# Reshaping a minibinder against a barstar domain-containing protein

The target is a barstar (barnase inhibitor) domain-containing protein from a Gammaproteobacteria bacterium.

Target sequence: MKLIVSTFLLIGSFSYAQFALADCNYPKMNMDFPNGATATMEEMVAAQTSFKAYNANMDAYLDCLDNELSQVSEELDIYPDIKKLNNQKYDAAVDVLTKAADEWNAAVRAYKAQ

Starting minibinder: MSEERSESREAELRERLVEHLESLADDNPFAQFLLRIIRRSRNLSVRRLAEMFRAFFPGESGPEEEAEDILEALERD

Predicted structure:
Amino acid sequence: MKLIVSTFLLIGSFSYAQFALADCNYPKMNMDFPNGATATMEEMVAAQTSFKAYNANMDAYLDCLDNELSQVSEELDIYPDIKKLNNQKYDAAVDVLTKAADEWNAAVRAYKAQ
Amino acid sequence: MSEERSESREAELRERLVEHLESLADDNPFAQFLLRIIRRSRNLSVRRLAEMFRAFFPGESGPEEEAEDILEALERD
Repeated sequence: MKLIVSTFLLIGSFSYAQFALADCNYPKMNMDFPNGATATMEEMVAAQTSFKAYNANMDAYLDCLDNELSQVSEELDIYPDIKKLNNQKYDAAVDVLTKAADEWNAAVRAYKAQ
Repeated sequence: MSEERSESREAELRERLVEHLESLADDNPFAQFLLRIIRRSRNLSVRRLAEMFRAFFPGESGPEEEAEDILEALERD
């Protein structure tokens, strides 16, 4: 009885390892930031919800990049190339996030000034 | 030198921001998110980090006030 249960647990662990080997999917930004100077409260709330969802998707992407790199042996001859590409993807994603944060902050500041 | 004083001030404000994020991290996925970014993107200025912190915590009085205090301190310089 106990051996059968242990075997099932090992199968579950294998599934997590398989997920860590998949390519990371870059999330698309499916939102436009409102013009805060003319936005209604309802438009600002909807945009905040979309921005939070986008940030959560980007966090999952960055986590995926962290896991992808952590699974690669540093002793491989191709490790420096893999790390370089991973860093480039990470930096590009962070650059988009910083620009999105600027746009959101500008919209919020303009809305509060109404 | 003014450059050394400016670097020390930026390091101090960054540590303040990181400590605030670490205090939120157990219960707040956006704080975990910013800490992940800080770990890998060490060249981001404290101004950029504070702006992201404010953007990620809109309407939360503690985090928003901390971000605004940091940004105000940077603008006075």

Every structure and binding change here is a computer model's prediction, not a measurement.

## 1. Histidine 20 to arginine, serine 41 to asparagine

The calculation strongly disfavors this pair of binder mutations, so the starting design stays. His20, in helix 1, has no lasting target contact, while Ser41, in a loop, only grazes the target's Tyr90, Asp91 and Val94. The variant cannot be placed reliably, and such sparse contacts do not explain why.

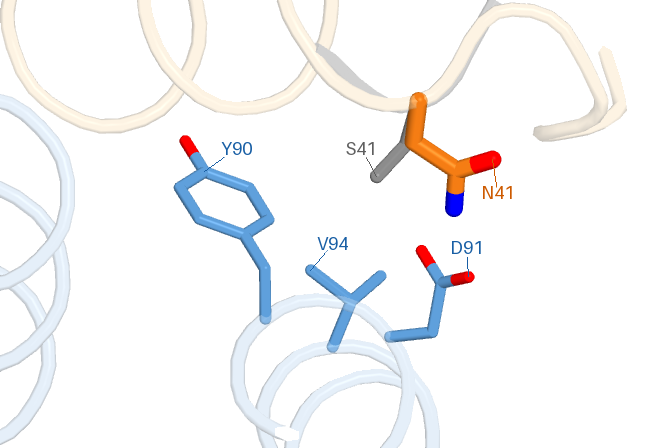
Serine 41 to asparagine, overlaid on the earlier pose, with the old side chain gray, the new one orange, and target Tyr90, Asp91 and Val94 blue. Here and below, any dashes link polar atoms that lie close in one sampled model; a bond that most other predictions lack is treated as absent in the text.

## 2. Arginine 36 to phenylalanine, arginine 39 to tyrosine

Predicted binding hardly changes, and neither helix 2 mutation is kept. Arg36 forms salt bridges with the target's Asp59, Asp63 and Asp66, whereas Phe36 rests against target Asp59 and Leu97 in a different pose. The new packing may offset the lost charge pairs. Position 39 makes no stable contact either way.

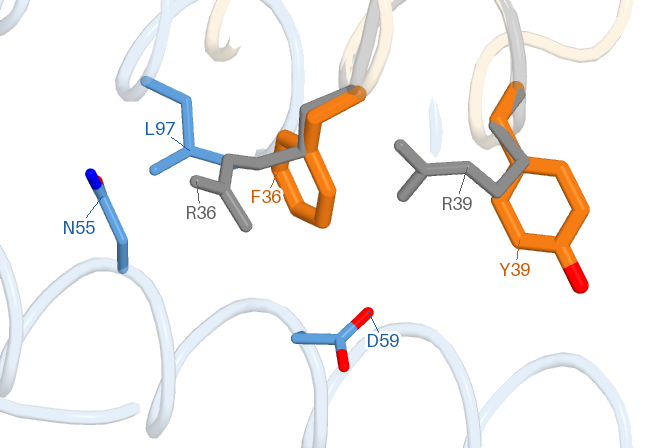
Arginine 36 to phenylalanine and arginine 39 to tyrosine, overlaid in the new pose, with target Asn55, Asp59 and Leu97.

## 3. Glutamate 51 to tyrosine, alanine 55 to leucine

These helix 3 mutations are expected to reduce affinity sharply. Glu51 lies near the target's Asp102 and has a backbone hydrogen bond with its Asn105, while Ala55 nestles against target Phe51 and Ala101. No dependable pose emerges, perhaps because one or both larger side chains crowd the interface.

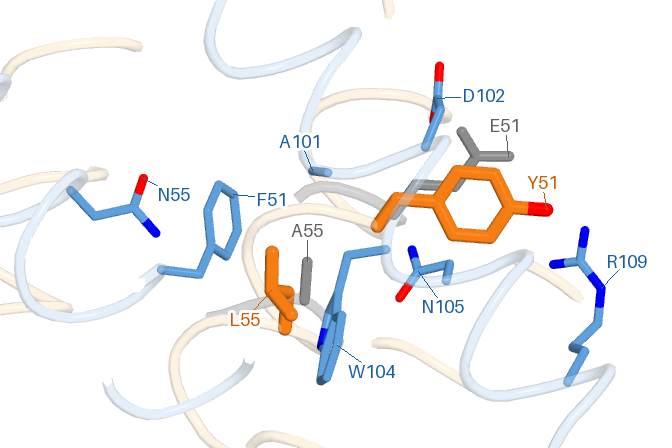
Glutamate 51 to tyrosine and alanine 55 to leucine, with target Phe51, Ala101, Asp102 and Asn105.

## 4. Arginine 40 to lysine

The swap is predicted to diminish binding, and it leaves the pose uncertain. From helix 2, Arg40 engages four target residues: a salt bridge to Asp66, hydrogen bonds to Asn86 and Asn87, and packing against Tyr90. Lysine keeps the charge but probably cannot serve as many partners as arginine's broad guanidinium group.

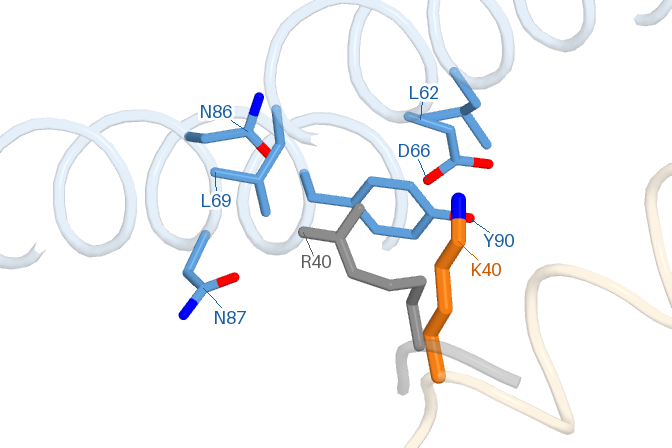
Arginine 40 to lysine, overlaid on the earlier pose, with target Asp66, Asn86, Asn87 and Tyr90.

## 5. Isoleucine 37 to proline, leucine 44 to alanine

This step is disfavored by the calculation. Ile37 in helix 2 touches the target's Leu62 and Val94, and the binder's loop residue Leu44 also covers that valine. The variant has no reliable placement. Proline may distort the helix, and alanine may give up useful hydrophobic surface.

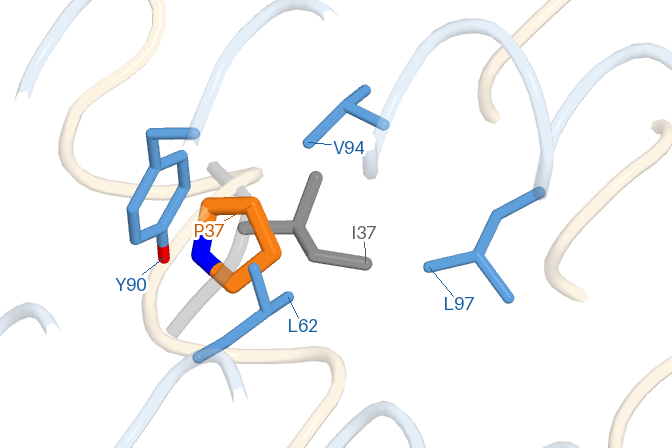
Isoleucine 37 to proline, overlaid on the earlier pose, with target Leu62, Tyr90, Val94 and Leu97.

## 6. Arginine 36 to valine, serine 41 to threonine

Expected affinity falls steeply, and the model cannot settle on a pose. Valine cannot replace Arg36's salt bridges, while threonine adds a branch near the target's Tyr90, Asp91 and Val94. Lost charge is unlikely to be the whole story, since step 2 removes the same arginine at little cost.

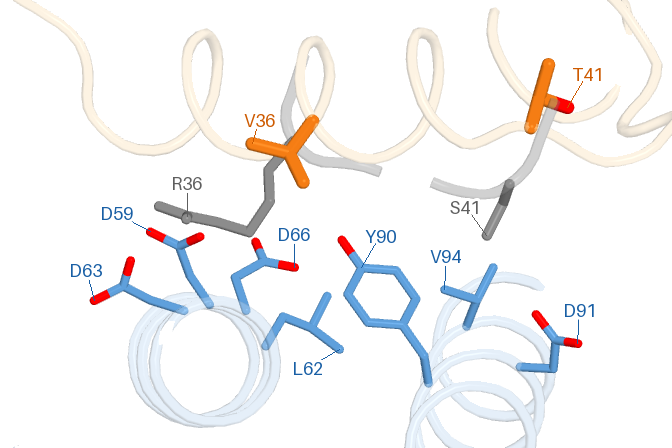
Arginine 36 to valine and serine 41 to threonine, overlaid on the earlier pose, with target Asp59, Asp63, Asp66 and Asp91.

## 7. Glutamate 68 to leucine

The calculation is indifferent, and the mutation is dropped. Neither side chain at this loop position holds on to the target. The binder's Arg48 loses its salt bridge to target Asp102 without evident penalty.

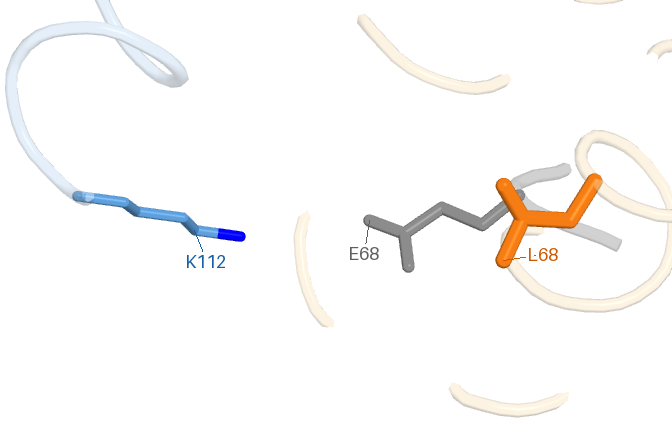
Glutamate 68 to leucine, with target Lys112.

## 8. Glutamate 51 to alanine, alanine 55 to glutamate

Together these are predicted to diminish binding, with no trustworthy pose. Alanine removes a negative charge near the target's Asp102, but glutamate introduces one where the binder meets the target's nonpolar Phe51 and Ala101. Burying that charge is a plausible cost, though it is not tested alone.

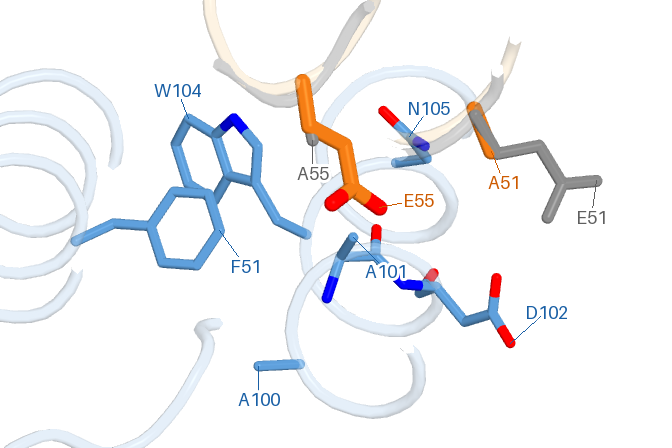
Glutamate 51 to alanine and alanine 55 to glutamate, overlaid on the earlier pose, with target Phe51, Ala101 and Asp102.

## 9. Alanine 55 to serine

Affinity is expected to stay about level, so alanine remains. Ser55 touches the target's Ala101 but no longer its Phe51, and the binder's Pro58 gains contact with target Val108. Serine seems small enough to fit.

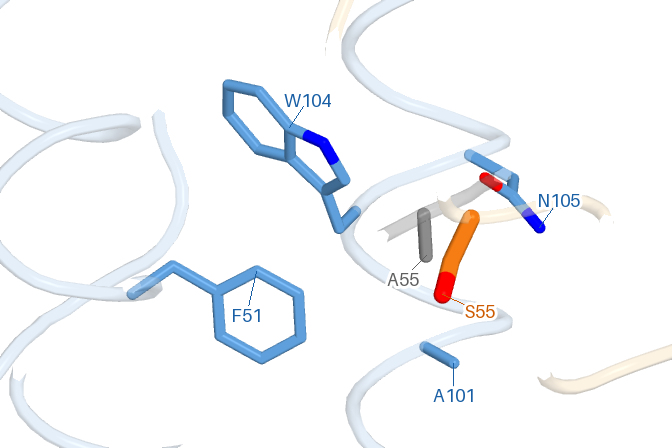
Alanine 55 to serine, with target Phe51, Ala101, Trp104 and Asn105.

## 10. Arginine 48 to histidine

This helix 3 mutation leaves predicted binding much as it was, and the starting sequence is still the best design so far. His48 keeps touching the target's Thr98 but lacks arginine's hydrogen bonds to it and the salt bridge to target Asp102. Those polar links appear dispensable.

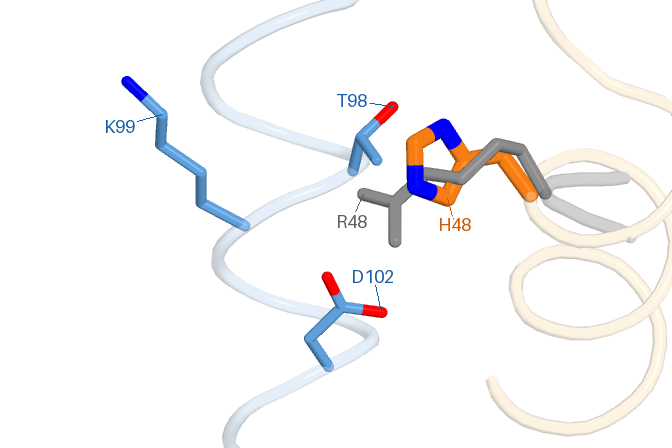
Arginine 48 to histidine, with target Thr98, Lys99 and Asp102.

## 11. Phenylalanine 33 to glutamine

The mutation is predicted to boost binding and is carried forward. In helix 2, Phe33 lies against the target's Asn55, Met58, Asp59, Leu62 and Leu97. Gln33 keeps the Asp59 contact and hydrogen bonds to Asn55, suggesting that an amide suits this partly polar patch better than a ring does. Elsewhere, binder Arg48 gains a salt bridge to target Asp95, while binder Arg36 loses its bridge to target Asp66.

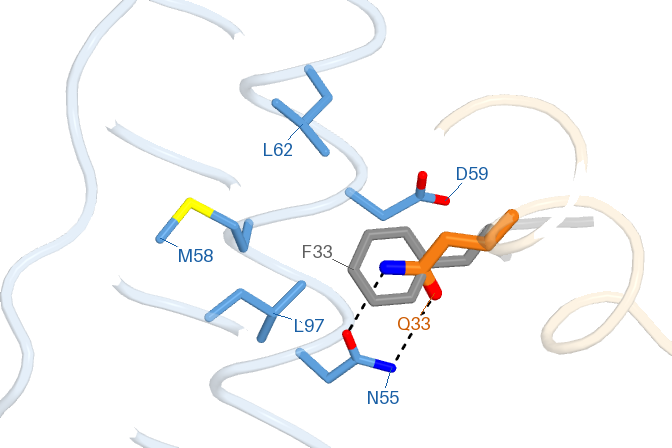
Phenylalanine 33 to glutamine, with target Asn55, Met58, Asp59, Leu62 and Leu97.

## 12. Arginine 40 to proline

Against the new Gln33 design, this is expected to reduce affinity. Pro40 keeps none of arginine's contacts with the target's Asp66, Asn86, Asn87 and Tyr90. The pose shifts, and binder Ile37 leaves target Val94. Proline may strain the helix, but the lysine result suggests that arginine itself matters.

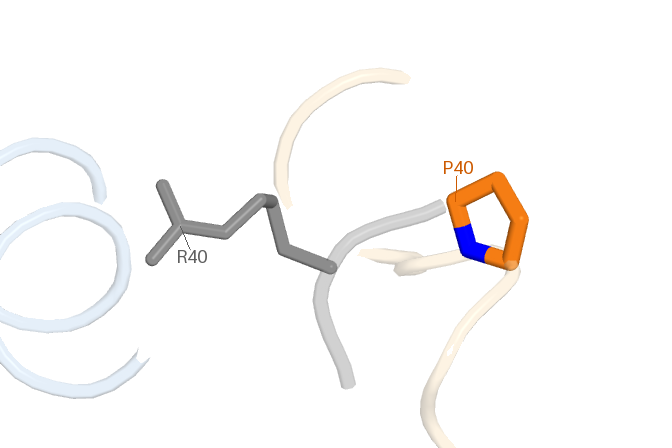
Arginine 40 to proline, overlaid in the new pose, with no target residue close enough to draw.

## 13. Glutamate 51 to methionine, phenylalanine 56 to tyrosine

The calculation disfavors this helix 3 pair. Met51 gives up glutamate's hydrogen bonds with the target's Asn105 and only brushes its Ala101 and Asp102. Tyr56 leans on target Asn55 just as phenylalanine does, while binder Gln33's hydrogen bond moves to that asparagine's backbone. The altered hydrogen bonding may be responsible, but neither mutation is isolated.

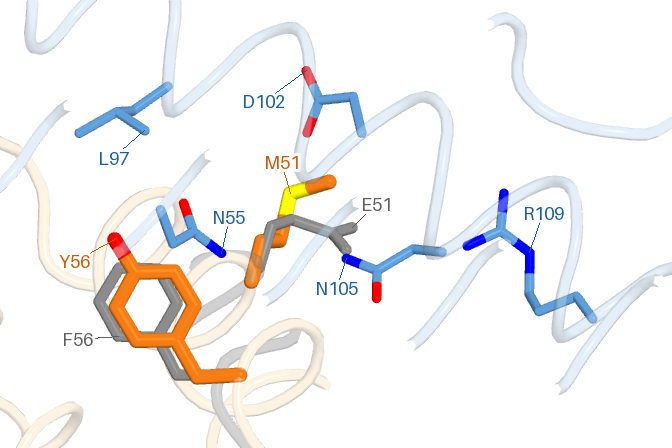
Glutamate 51 to methionine and phenylalanine 56 to tyrosine, with target Asn55, Asp102 and Asn105.

## 14. Methionine 52 to leucine, proline 58 to tryptophan

Expected to enhance affinity, both helix 3 mutations join the best design so far. Leu52 preserves methionine's contacts with the target's Leu97 and Thr98. Where Pro58 touches only target Gln48, Trp58 adds a backbone hydrogen bond there and reaches target Trp104 and Val108. The large ring plausibly buries more hydrophobic surface, though leucine may contribute, as may a new salt bridge from binder Glu68 to target Lys112.

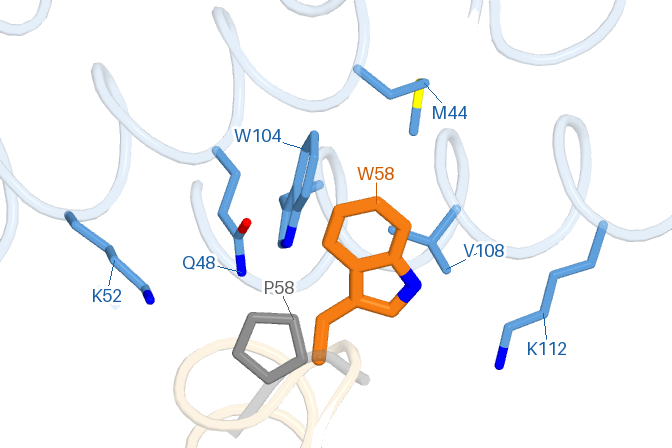
Proline 58 to tryptophan, with target Gln48, Trp104 and Val108.

## 15. Asparagine 28 to aspartate

No real change in binding is predicted, and asparagine stays. This loop position has no persistent target contact in either form, so the added charge apparently finds no partner.

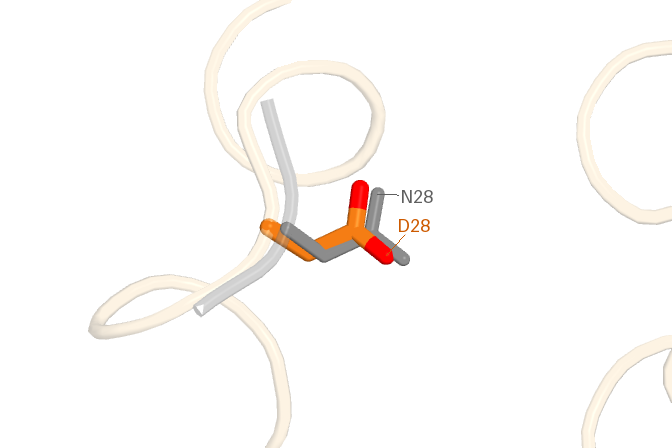
Asparagine 28 to aspartate, with no target residue close enough to draw.

## 16. Serine 41 to alanine, alanine 55 to valine

The combination is predicted to diminish binding. In the best design so far, Ser41 hydrogen bonds to the target's Asp91, which alanine's side chain cannot do. Val55 keeps contact with target Phe51 and Ala101, adds target Trp104, and switches its backbone hydrogen bond from target Asn105 to Gln48. The lost serine bond or valine's bulk may outweigh the extra packing.

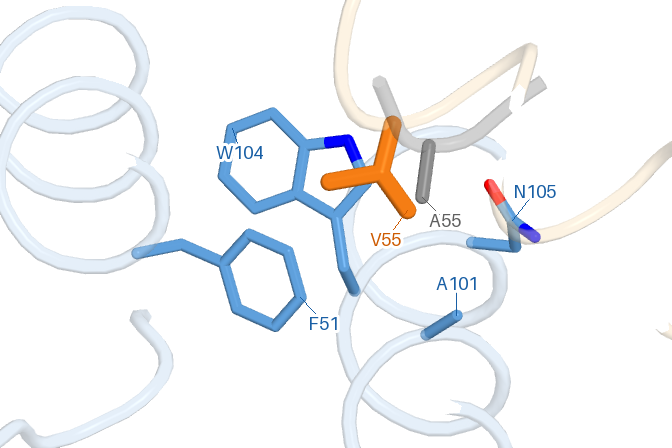
Alanine 55 to valine, with target Phe51, Ala101, Trp104 and Asn105.

## 17. Arginine 36 to lysine

Computed affinity holds roughly steady, so arginine is retained. Arg36 now pairs with just the target's Asp59, while Lys36 reaches both that residue and target Asp63. Either positive side chain seems to suit this acidic patch.

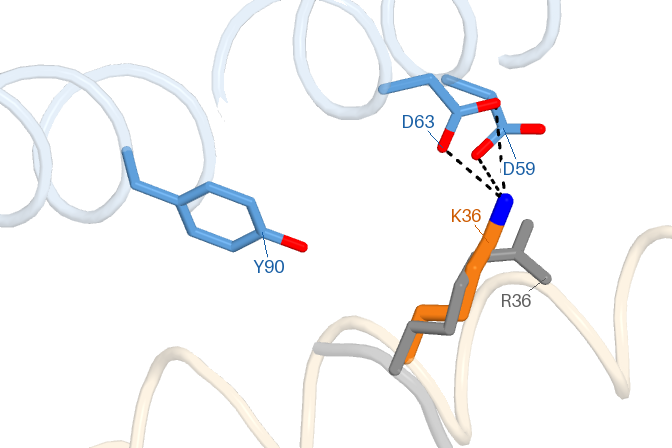
Arginine 36 to lysine, with target Asp59, Asp63 and Tyr90.

## 18. Arginine 54 to leucine, glycine 59 to isoleucine

This helix 3 pair is strongly favored by the calculation, and both mutations are kept. Arg54 sits near the target's positive Arg109 and Lys112, whereas neutral Leu54 rests on its Asn105. Gly59 has no lasting contact, but Ile59 packs against target Phe51, Lys52 and Trp104 and makes a backbone hydrogen bond with target Gln48.

The binder's Trp58 also spreads onto target Asn105, Arg109 and Lys112. Relieved repulsion and new hydrophobic packing probably both help, although their shares cannot be separated.

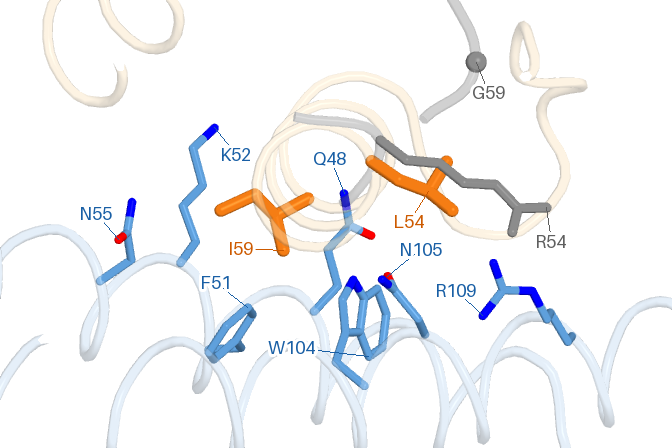
Arginine 54 to leucine and glycine 59 to isoleucine, overlaid in the new pose, with target Phe51, Lys52, Trp104, Asn105 and Arg109.

## 19. Leucine 52 to phenylalanine, alanine 55 to serine

These mutations are expected to reduce affinity and are dropped. Phe52 extends beyond the target's Leu97 to its Thr98 and Ala101. Ser55 adds contact with target Phe51 and moves its backbone hydrogen bond from target Asn105 to Trp104. Meanwhile, binder Leu54 leaves target Asn105, and binder Ile59 loses its bond with target Gln48. Serine alone is neutral in step 9, which casts suspicion on the larger ring, but the surrounding helix has changed since then.

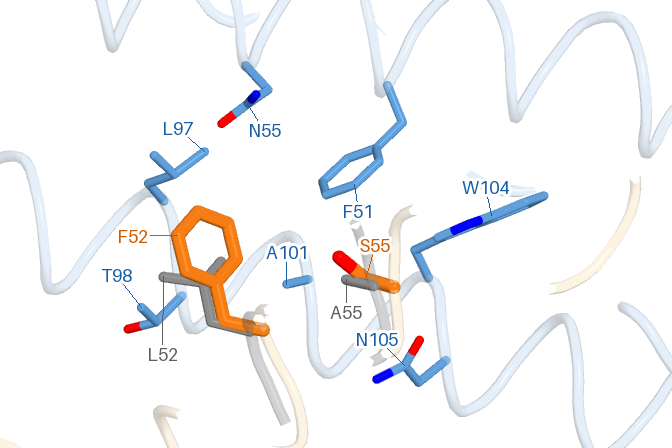
Leucine 52 to phenylalanine and alanine 55 to serine, with target Phe51, Leu97, Thr98, Ala101 and Trp104.

## What this target wants from a binder

The best design overall comes from step 18 and is predicted to bind far better than the start. It carries Gln33, Leu52, Leu54, Trp58 and Ile59.

Final minibinder: MSEERSESREAELRERLVEHLESLADDNPFAQQLLRIIRRSRNLSVRRLAELFLAFFWIESGPEEEAEDILEALERD

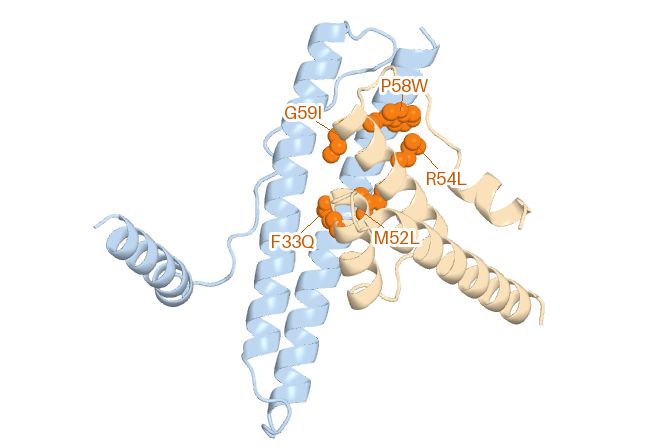
The final complex, with the target pale blue, the binder pale orange, and side chains that differ from the start as orange spheres.

Along the binder's helix 2, the predictions favor specific polar partners. Position 40 calls for arginine, facing the target's Asp66, Asn86, Asn87 and Tyr90. Glutamine at 33 suits target Asn55, and either arginine or lysine at 36 pairs with target Asp59. Paired mutations suggest, less firmly, keeping binder Ile37 and Leu44 over target Val94, and the hydrogen bonds from binder Ser41 and Glu51 to target Asp91 and Asn105.

Along helix 3, the predictions favor a hydrophobic face: leucines at 52 and 54, a small residue at 55, and tryptophan at 58 with isoleucine at 59 over the target's Phe51, Trp104 and Val108. These gains come in pairs, so the evidence supports the combinations.

The calculations argue against replacing the binder's Arg40 or putting proline in helix 2. More tentatively, they discourage bulk or charge at binder position 55, phenylalanine at 52, and positive charge beside the target's Arg109 and Lys112.